The target is lysozyme from Phreatobacter stygius.

Target sequence: MIASPGAQHMTTSPKSAAATAGARNRPAKASLAAVQSVSREGLMELIGHEGIVQTRYKDSVGVWTIGVGHTKSAGPPNPVAFLGTMTIAEVYDLFRRDIAKYEADVRSVLTVAVSQTEFDALVSFHFNTGGIRRASLVQSLNAGDRQSAAAQFMNWSRPAEIIPRRKKEQKLFAQGHYSGGGKATVYPADADGKVKWNQGRIIDLASVLDRRAANTLETPAAAARPRTAARKDAARRASRSKLP

Starting minibinder sequence: SIKKETKEFVAQVDEALAKYPKLKKYEKKFEENKKKILAIVKQDNPEGTLNQLTYSKHQLEKKMNFILEQ

Modelled complex:
Amino acid sequence: MIASPGAQHMTTSPKSAAATAGARNRPAKASLAAVQSVSREGLMELIGHEGIVQTRYKDSVGVWTIGVGHTKSAGPPNPVAFLGTMTIAEVYDLFRRDIAKYEADVRSVLTVAVSQTEFDALVSFHFNTGGIRRASLVQSLNAGDRQSAAAQFMNWSRPAEIIPRRKKEQKLFAQGHYSGGGKATVYPADADGKVKWNQGRIIDLASVLDRRAANTLETPAAAARPRTAARKDAARRASRSKLP
Amino acid sequence: SIKKETKEFVAQVDEALAKYPKLKKYEKKFEENKKKILAIVKQDNPEGTLNQLTYSKHQLEKKMNFILEQ
């Protein structure tokens, strides 16, 4: 029910998962132990795949957005009304909140324990593809066949622009190695919400998060390293109004 | 069946465009994306085509839900 005004409540609920996997429910006793969530490193890597815009901007269909694709449907703030600059720490915290529904979807399909790096890779995969409930990699993983599960990430390689990202997710799943180094690119947007994709600045998210009380870690572009824009194009195209 | 599933998805998009004035402003973009999704379903049906459809529908649903929440 995509079009209903209450669609965000329906889409944030694992109702389709409950309909097909209703017998598989995490027991209430797990509420005393930490429910598995994406690690700090995993969230930084996912943010690195997506990119950051600290001011409101228009996405590929012209809708006001902020941070890492945050929209009002995930809760406050409302990007239409957000006229300031969101700090990097605020962007990170907001995205951690926004990713919760994808984490829940991944947990709902797993029947085996997974490592932290495996979980991080699965959430990154699901955030990008929406495919966790149909992916053969999940079937292989639940059968204990991690080698096949890792290979089957590449069954999700169209359009070609997402292949570099899929390979990084595959490596994280198979080898436990994060590829992003805690880095992300911050893009400016103008007053009309047009993102300046050629003016990205690489930041060290890990350093910013370590210093969040001081909130002084963002150095202006004069100190910026050369952009790696070519490697980010696939992720940005995946979020544009034209489906690849 | 992929064709049935895709037809149902396209019908849901059409229903939303008819029902919600907020979406009419973006109708051209949604029609473009619907055409791409329908073109994908016309390909021979290997597993890669189904996965591509899932990805493409996911990207469009995110945009639609965002607009309806404004």

Every structure and every effect on binding described here is computed by a model, not measured.

## Design 1: N33Q

Binder residue N33, in helix 2, has no steady contact with the target. Lengthening it to glutamine leaves predicted binding about the same. The binder's pose shifts, but Q33 finds no lasting partner either. The starting design remains the running best.

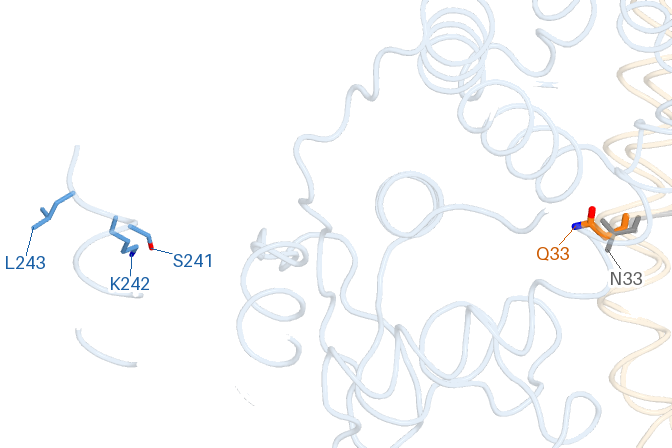
The N33Q site, with the old side chain in gray, the new one in orange and target residues S241, K242 and L243 in blue. The close-ups each come from a single predicted structure, whose polar contacts are dashed; the discussion ignores those that don't recur across predictions.

## Design 2: F66Y

F66, near the end of binder helix 3, packs against target V63 and T71. With tyrosine in its place, the binder is predicted to bind more weakly. The pose is too uncertain to assign contacts to Y66. The added hydroxyl may be awkward to accommodate in this arrangement of the complex, and the mutation is dropped.

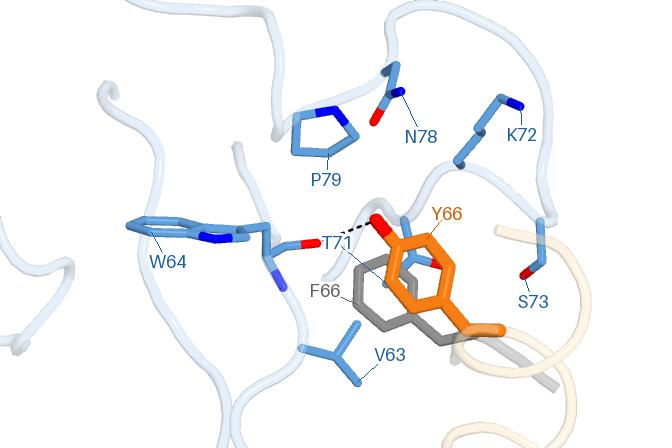
F66Y, shown with target residues including V63, T71, K72 and S73.

## Design 3: T49V

T49, early in binder helix 3, only grazes target R158. Valine keeps its branched shape but replaces the hydroxyl with a methyl group. Predicted binding is essentially unchanged. The pose shifts and V49 makes no steady contact, which suggests that the threonine contributes little. The starting design stays.

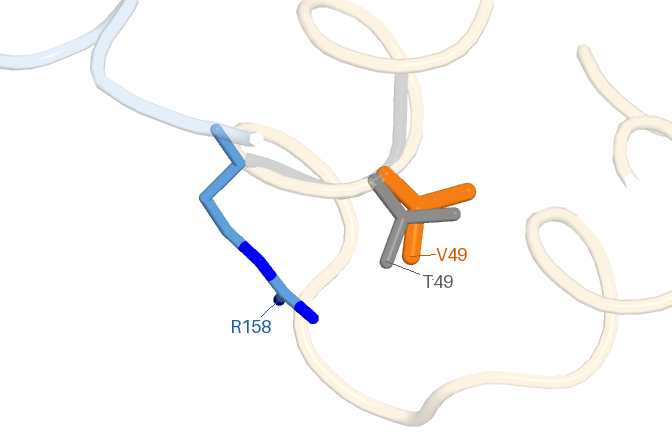
T49V beside target R158.

## Design 4: T49Q+F66V

Binder T49, which brushes target R158, becomes the longer glutamine, while F66, which lies against target V63 and T71, shrinks to valine. The result is a predicted loss, and no reliable pose emerges. Removing the ring could cost useful packing, but the effect cannot be assigned to either mutation alone. Neither is kept.

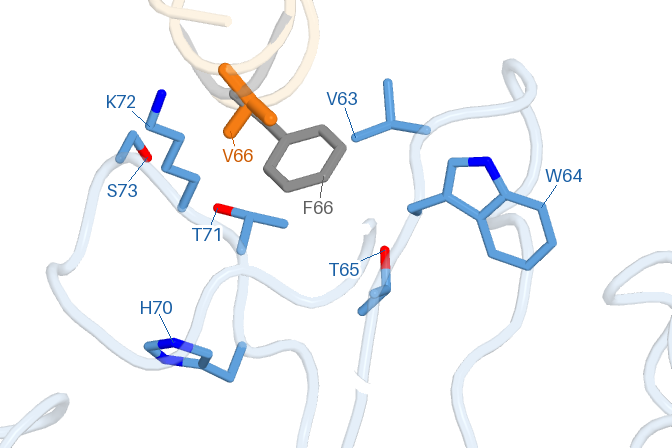
F66V from the double mutant, with target residues including V63, T71 and S73.

## Design 5: K7L+G48A

K7, in binder helix 1, has no steady target contact. G48, near the start of helix 3, forms a backbone hydrogen bond with target R158. The double mutant is predicted to bind more tightly and becomes the running best.

The pose shifts, and A48 packs against R158 in place of the hydrogen bond, while L7 stays clear of the target. Alanine favors a helix more than glycine does, and leucine might improve packing within the binder. Either could explain the gain, so both are carried forward without separate credit.

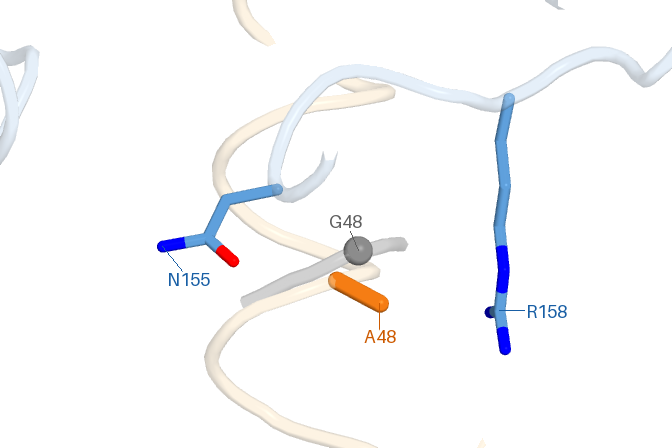
G48A from the double mutant, near target N155 and R158.

## Design 6: K36E

K36, in binder helix 2, makes no lasting contact with the target, and glutamate reverses its charge. The prediction is about level with the running best. E36 is also unengaged. As the pose shifts, binder T54 gains a hydrogen bond to target R134, while binder A48 and F66 lose their packing against target R158 and K72, respectively. These changes may offset one another. The running best remains K7L+G48A.

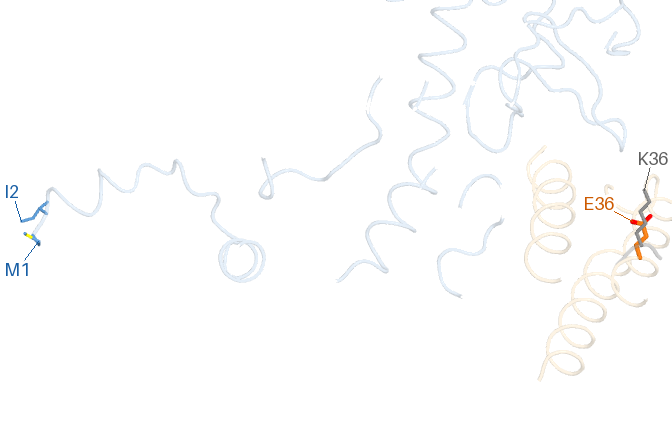
K36E, drawn with target M1 and I2.

## Design 7: Q59L

Q59, midway along binder helix 3, forms a hydrogen bond to the backbone of target N128. Replacing it with leucine produces a large predicted loss, and the complex has no dependable pose. Leucine is of similar size but is entirely nonpolar in its side chain. A likely explanation is that a hydrocarbon group is a poor neighbor for this polar stretch of target backbone. Q59 is retained.

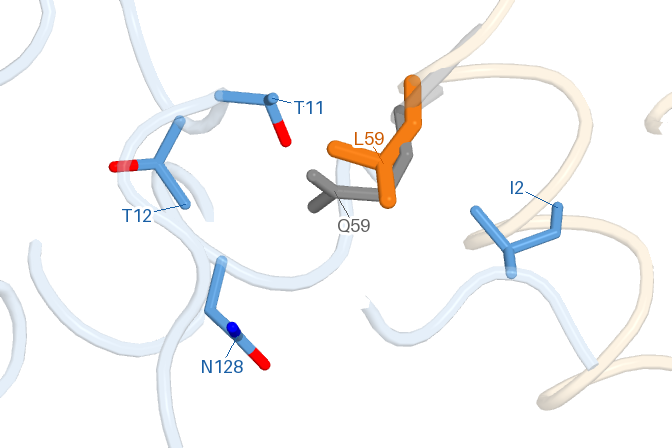
Q59L laid onto the earlier design's pose, with target I2, T11, T12 and N128.

## Design 8: Y55F+F66W

Binder Y55, in helix 3, packs against target N128, T129, P159 and I162. In the running best, F66 contacts target V63, T71, K72 and S73. The mutations remove the hydroxyl from the first ring and enlarge the second. This design is predicted to bind far more weakly.

Its pose is too uncertain to read. The tyrosine hydroxyl may suit its partly polar surroundings, or tryptophan may be too bulky, and the pair cannot distinguish these possibilities. Both mutations are discarded.

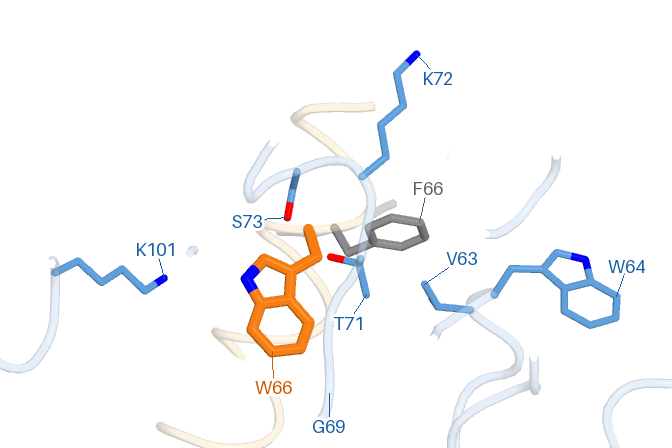
F66W from the double mutant, with target residues including V63, W64, T71, K72 and S73.

## Design 9: F66Y

Tyrosine is now placed at binder position 66 in the K7L+G48A background, where phenylalanine packs against target V63, T71, K72 and S73. A predicted loss follows, as in design 2, again without a trustworthy pose. While the ring lies close to T71 and its neighbors, there may be no good place for an extra hydroxyl. The running best is unchanged.

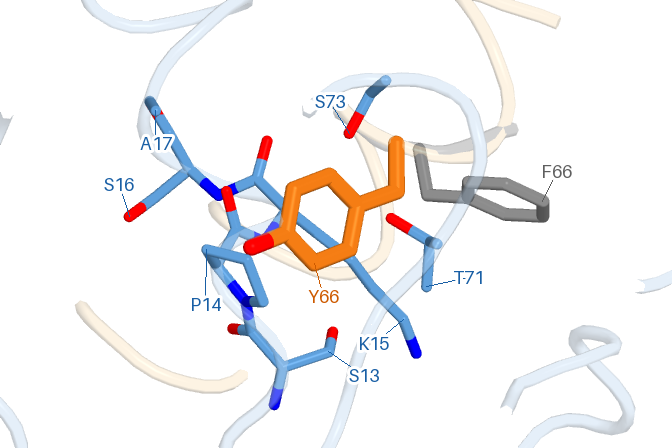
F66Y laid onto the earlier design's pose, with target residues including T71 and S73.

## Design 10: V10I

V10, in binder helix 1, has no steady contact with the target. Isoleucine adds one carbon while keeping the branched, hydrophobic character. The design is predicted to bind far more tightly, and V10I joins the running best.

I10 makes no steady target contact either, but the interface changes elsewhere. Binder K62 now packs against target F127, binder K63 forms a hydrogen bond to target S60, and binder M64 packs against target V61. Three packing contacts disappear: binder Y26 with target V61, binder A48 with target R158, and binder F66 with target T71. The larger side chain may improve packing between the binder's helices and so adjust how helix 3 meets the target.

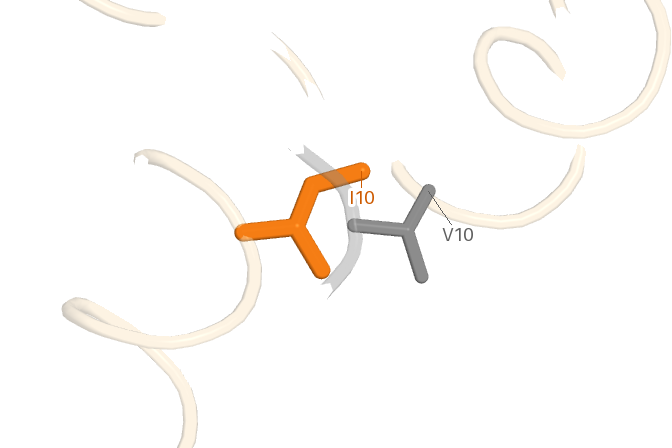
V10I, with no target residue close enough to be drawn.

## Design 11: P46S

P46 lies in the binder loop just before helix 3 and has no steady target contact. Changing it to serine gives a large predicted gain, and this design becomes the running best.

S46 does not engage the target, so the contacts do not explain the result. Serine frees the backbone from the constraint of the proline ring and can cap the start of a helix. Either property might help helix 3 settle into its binding position.

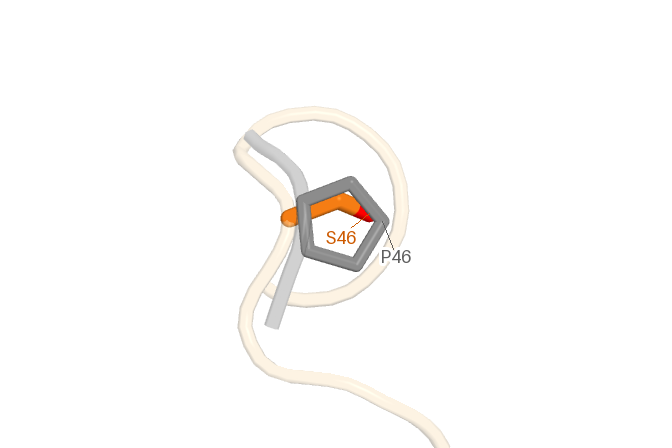
P46S, with no target residue near enough to appear.

## Design 12: N65Q

The running best now carries K7L+V10I+P46S+G48A. Its N65, late in helix 3, makes only glancing contact with target S73. Glutamine at this position leaves predicted binding much as it was. The longer side chain does pack against S73, but this small contact at the edge of the interface apparently adds little. N65 stays.

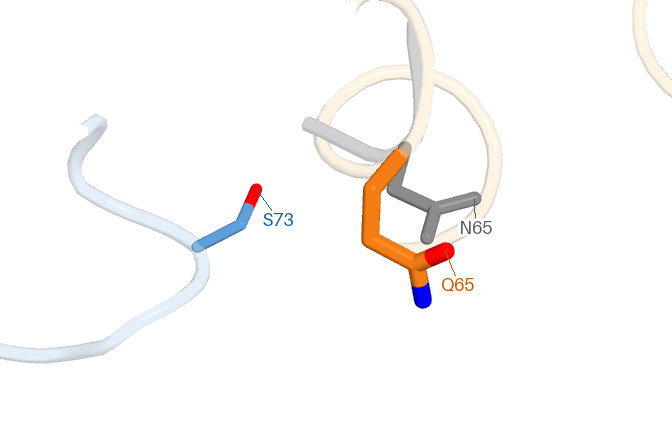
N65Q next to target S73.

## Design 13: F66V

In the running best, binder F66 packs against target V63 and forms a backbone hydrogen bond with target S73. Valine alone at this position gives no appreciable change in predicted binding. V66 still packs against V63, although the hydrogen bond is absent.

The same mutation was part of the predicted loss in design 4, but that design also carried T49Q and had a different background. Here the ring no longer rests on T71, and a small hydrophobic side chain seems sufficient. The running best keeps F66.

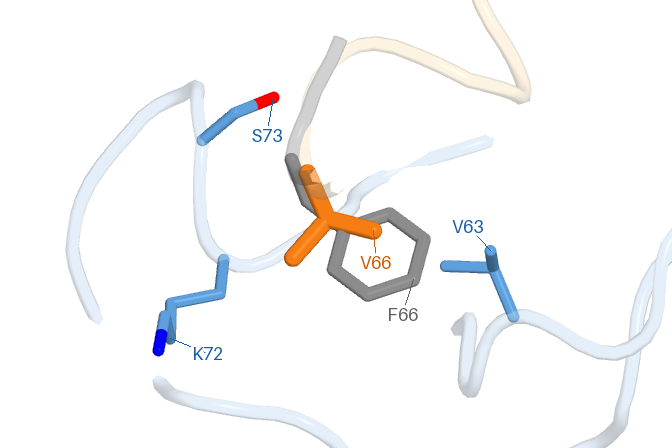
F66V with target V63, K72 and S73.

## Design 14: Q59E

Binder Q59 still forms its hydrogen bond to the backbone of target N128. Glutamate has nearly the same shape but carries a negative charge. The variant is predicted to bind about as well as the running best and does not replace it.

E59 only brushes N128, and binder K62 loses its packing against target F127. The hydrogen bond therefore appears dispensable in this background. Together with Q59L, this suggests that polarity matters more than the particular bond, although leucine was tested in an earlier background that may have been less tolerant.

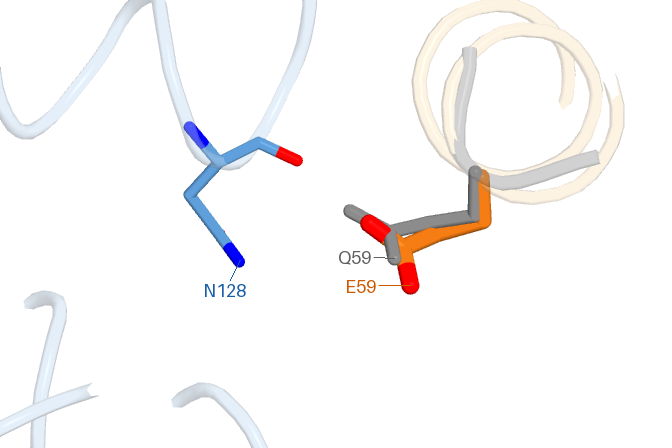
Q59E beside target N128.

## Design 15: N65Y

Binder N65, in light contact with target S73, is replaced by a large aromatic side chain. Neither a gain nor a loss is predicted. Y65 merely skims S73, as asparagine does, so the ring seems to find no surface to pack against. The mutation is not carried forward.

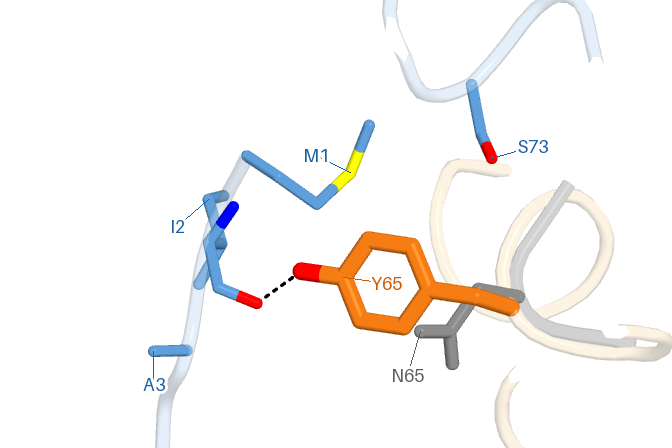
N65Y with target M1, I2, A3 and S73.

## Design 16: N65M

Flexible, hydrophobic methionine takes the place of binder N65, which grazes target S73. Predicted binding holds steady. The pose shifts and M65 packs against S73. Since amide, aromatic and aliphatic side chains all fare alike, position 65 is probably too peripheral to matter much. The running best stands.

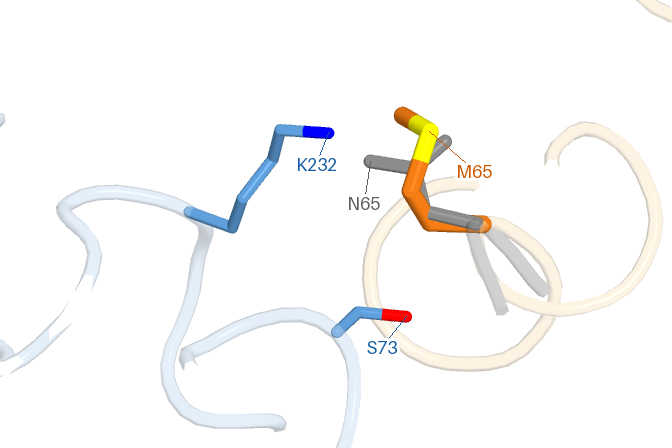
N65M with target S73 and K232.

## Design 17: N33A+F66Y

In the running best, binder N33 lightly touches target V61, while F66 packs against target V63 and makes its backbone hydrogen bond with S73. The double mutant is on a par with the running best in predicted binding, and is not adopted.

A33 has no steady contact, and Y66 packs against V63 without the hydrogen bond. Tyrosine brought predicted losses in designs 2 and 9, when F66 also lay against T71. The present arrangement may leave more room for the hydroxyl, though compensation by N33A cannot be excluded.

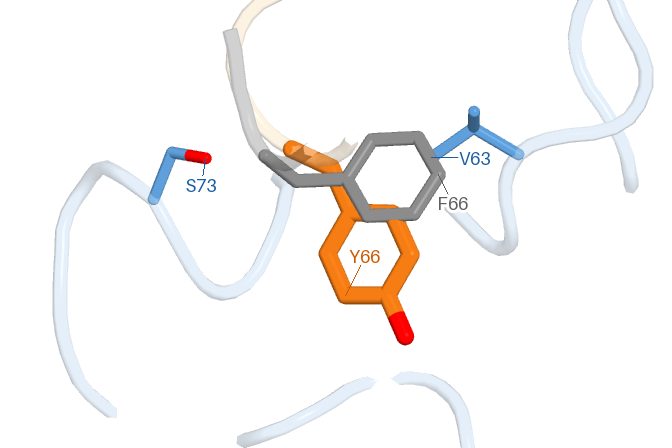
F66Y from the double mutant, with target V63 and S73.

## The overall best design

The overall best is design 11, which carries K7L+V10I+P46S+G48A. It is predicted to bind far more tightly than the starting design, and its interface is modelled with confidence.

Final sequence: SIKKETLEFIAQVDEALAKYPKLKKYEKKFEENKKKILAIVKQDNSEATLNQLTYSKHQLEKKMNFILEQ

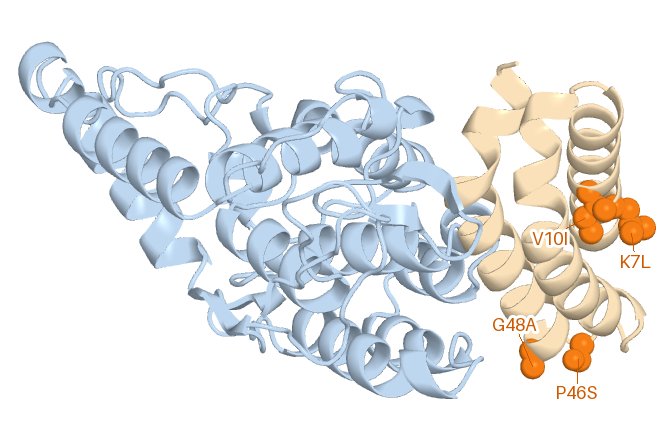
The whole final complex, with the target in pale blue, the binder in pale orange and the side chains that differ from the start as orange spheres.

## What this target wants from a binder

The predictions favor an interface carried by binder helix 3, with aromatic and polar side chains at its center. Y55 packs against target N128, T129, P159 and I162. H58 packs against target Y102, T129 and G130, and both H58 and K62 form hydrogen bonds to the backbone of target F127. Position 59, facing target N128, appears to need a polar side chain such as glutamine or glutamate.

Earlier in the helix, polar binder residues E47, N51, Q52 and T54 meet target S136, N155, W156, R158 and R134. On the other side, binder Y26, K29, K63, M64 and F66 cover the target segment from D59 to V63, and binder E69 forms a hydrogen bond to target S73. Most of these positions were never varied, so their roles rest on the modelled structure alone. Position 66 suits a hydrophobic side chain against target V63, with phenylalanine the most dependable across backgrounds.

The predictions argue against leucine at 59, the Y55F+F66W pair, and tyrosine at 66 when that residue lies against target T71. The mutations tried at 33, 36 and 65, like T49V, offer no predicted benefit. The largest predicted gains come from isoleucine at 10 and serine at 46, neither of which contacts the target steadily, which suggests that how the binder supports its binding helix deserves as much attention as the contacts themselves.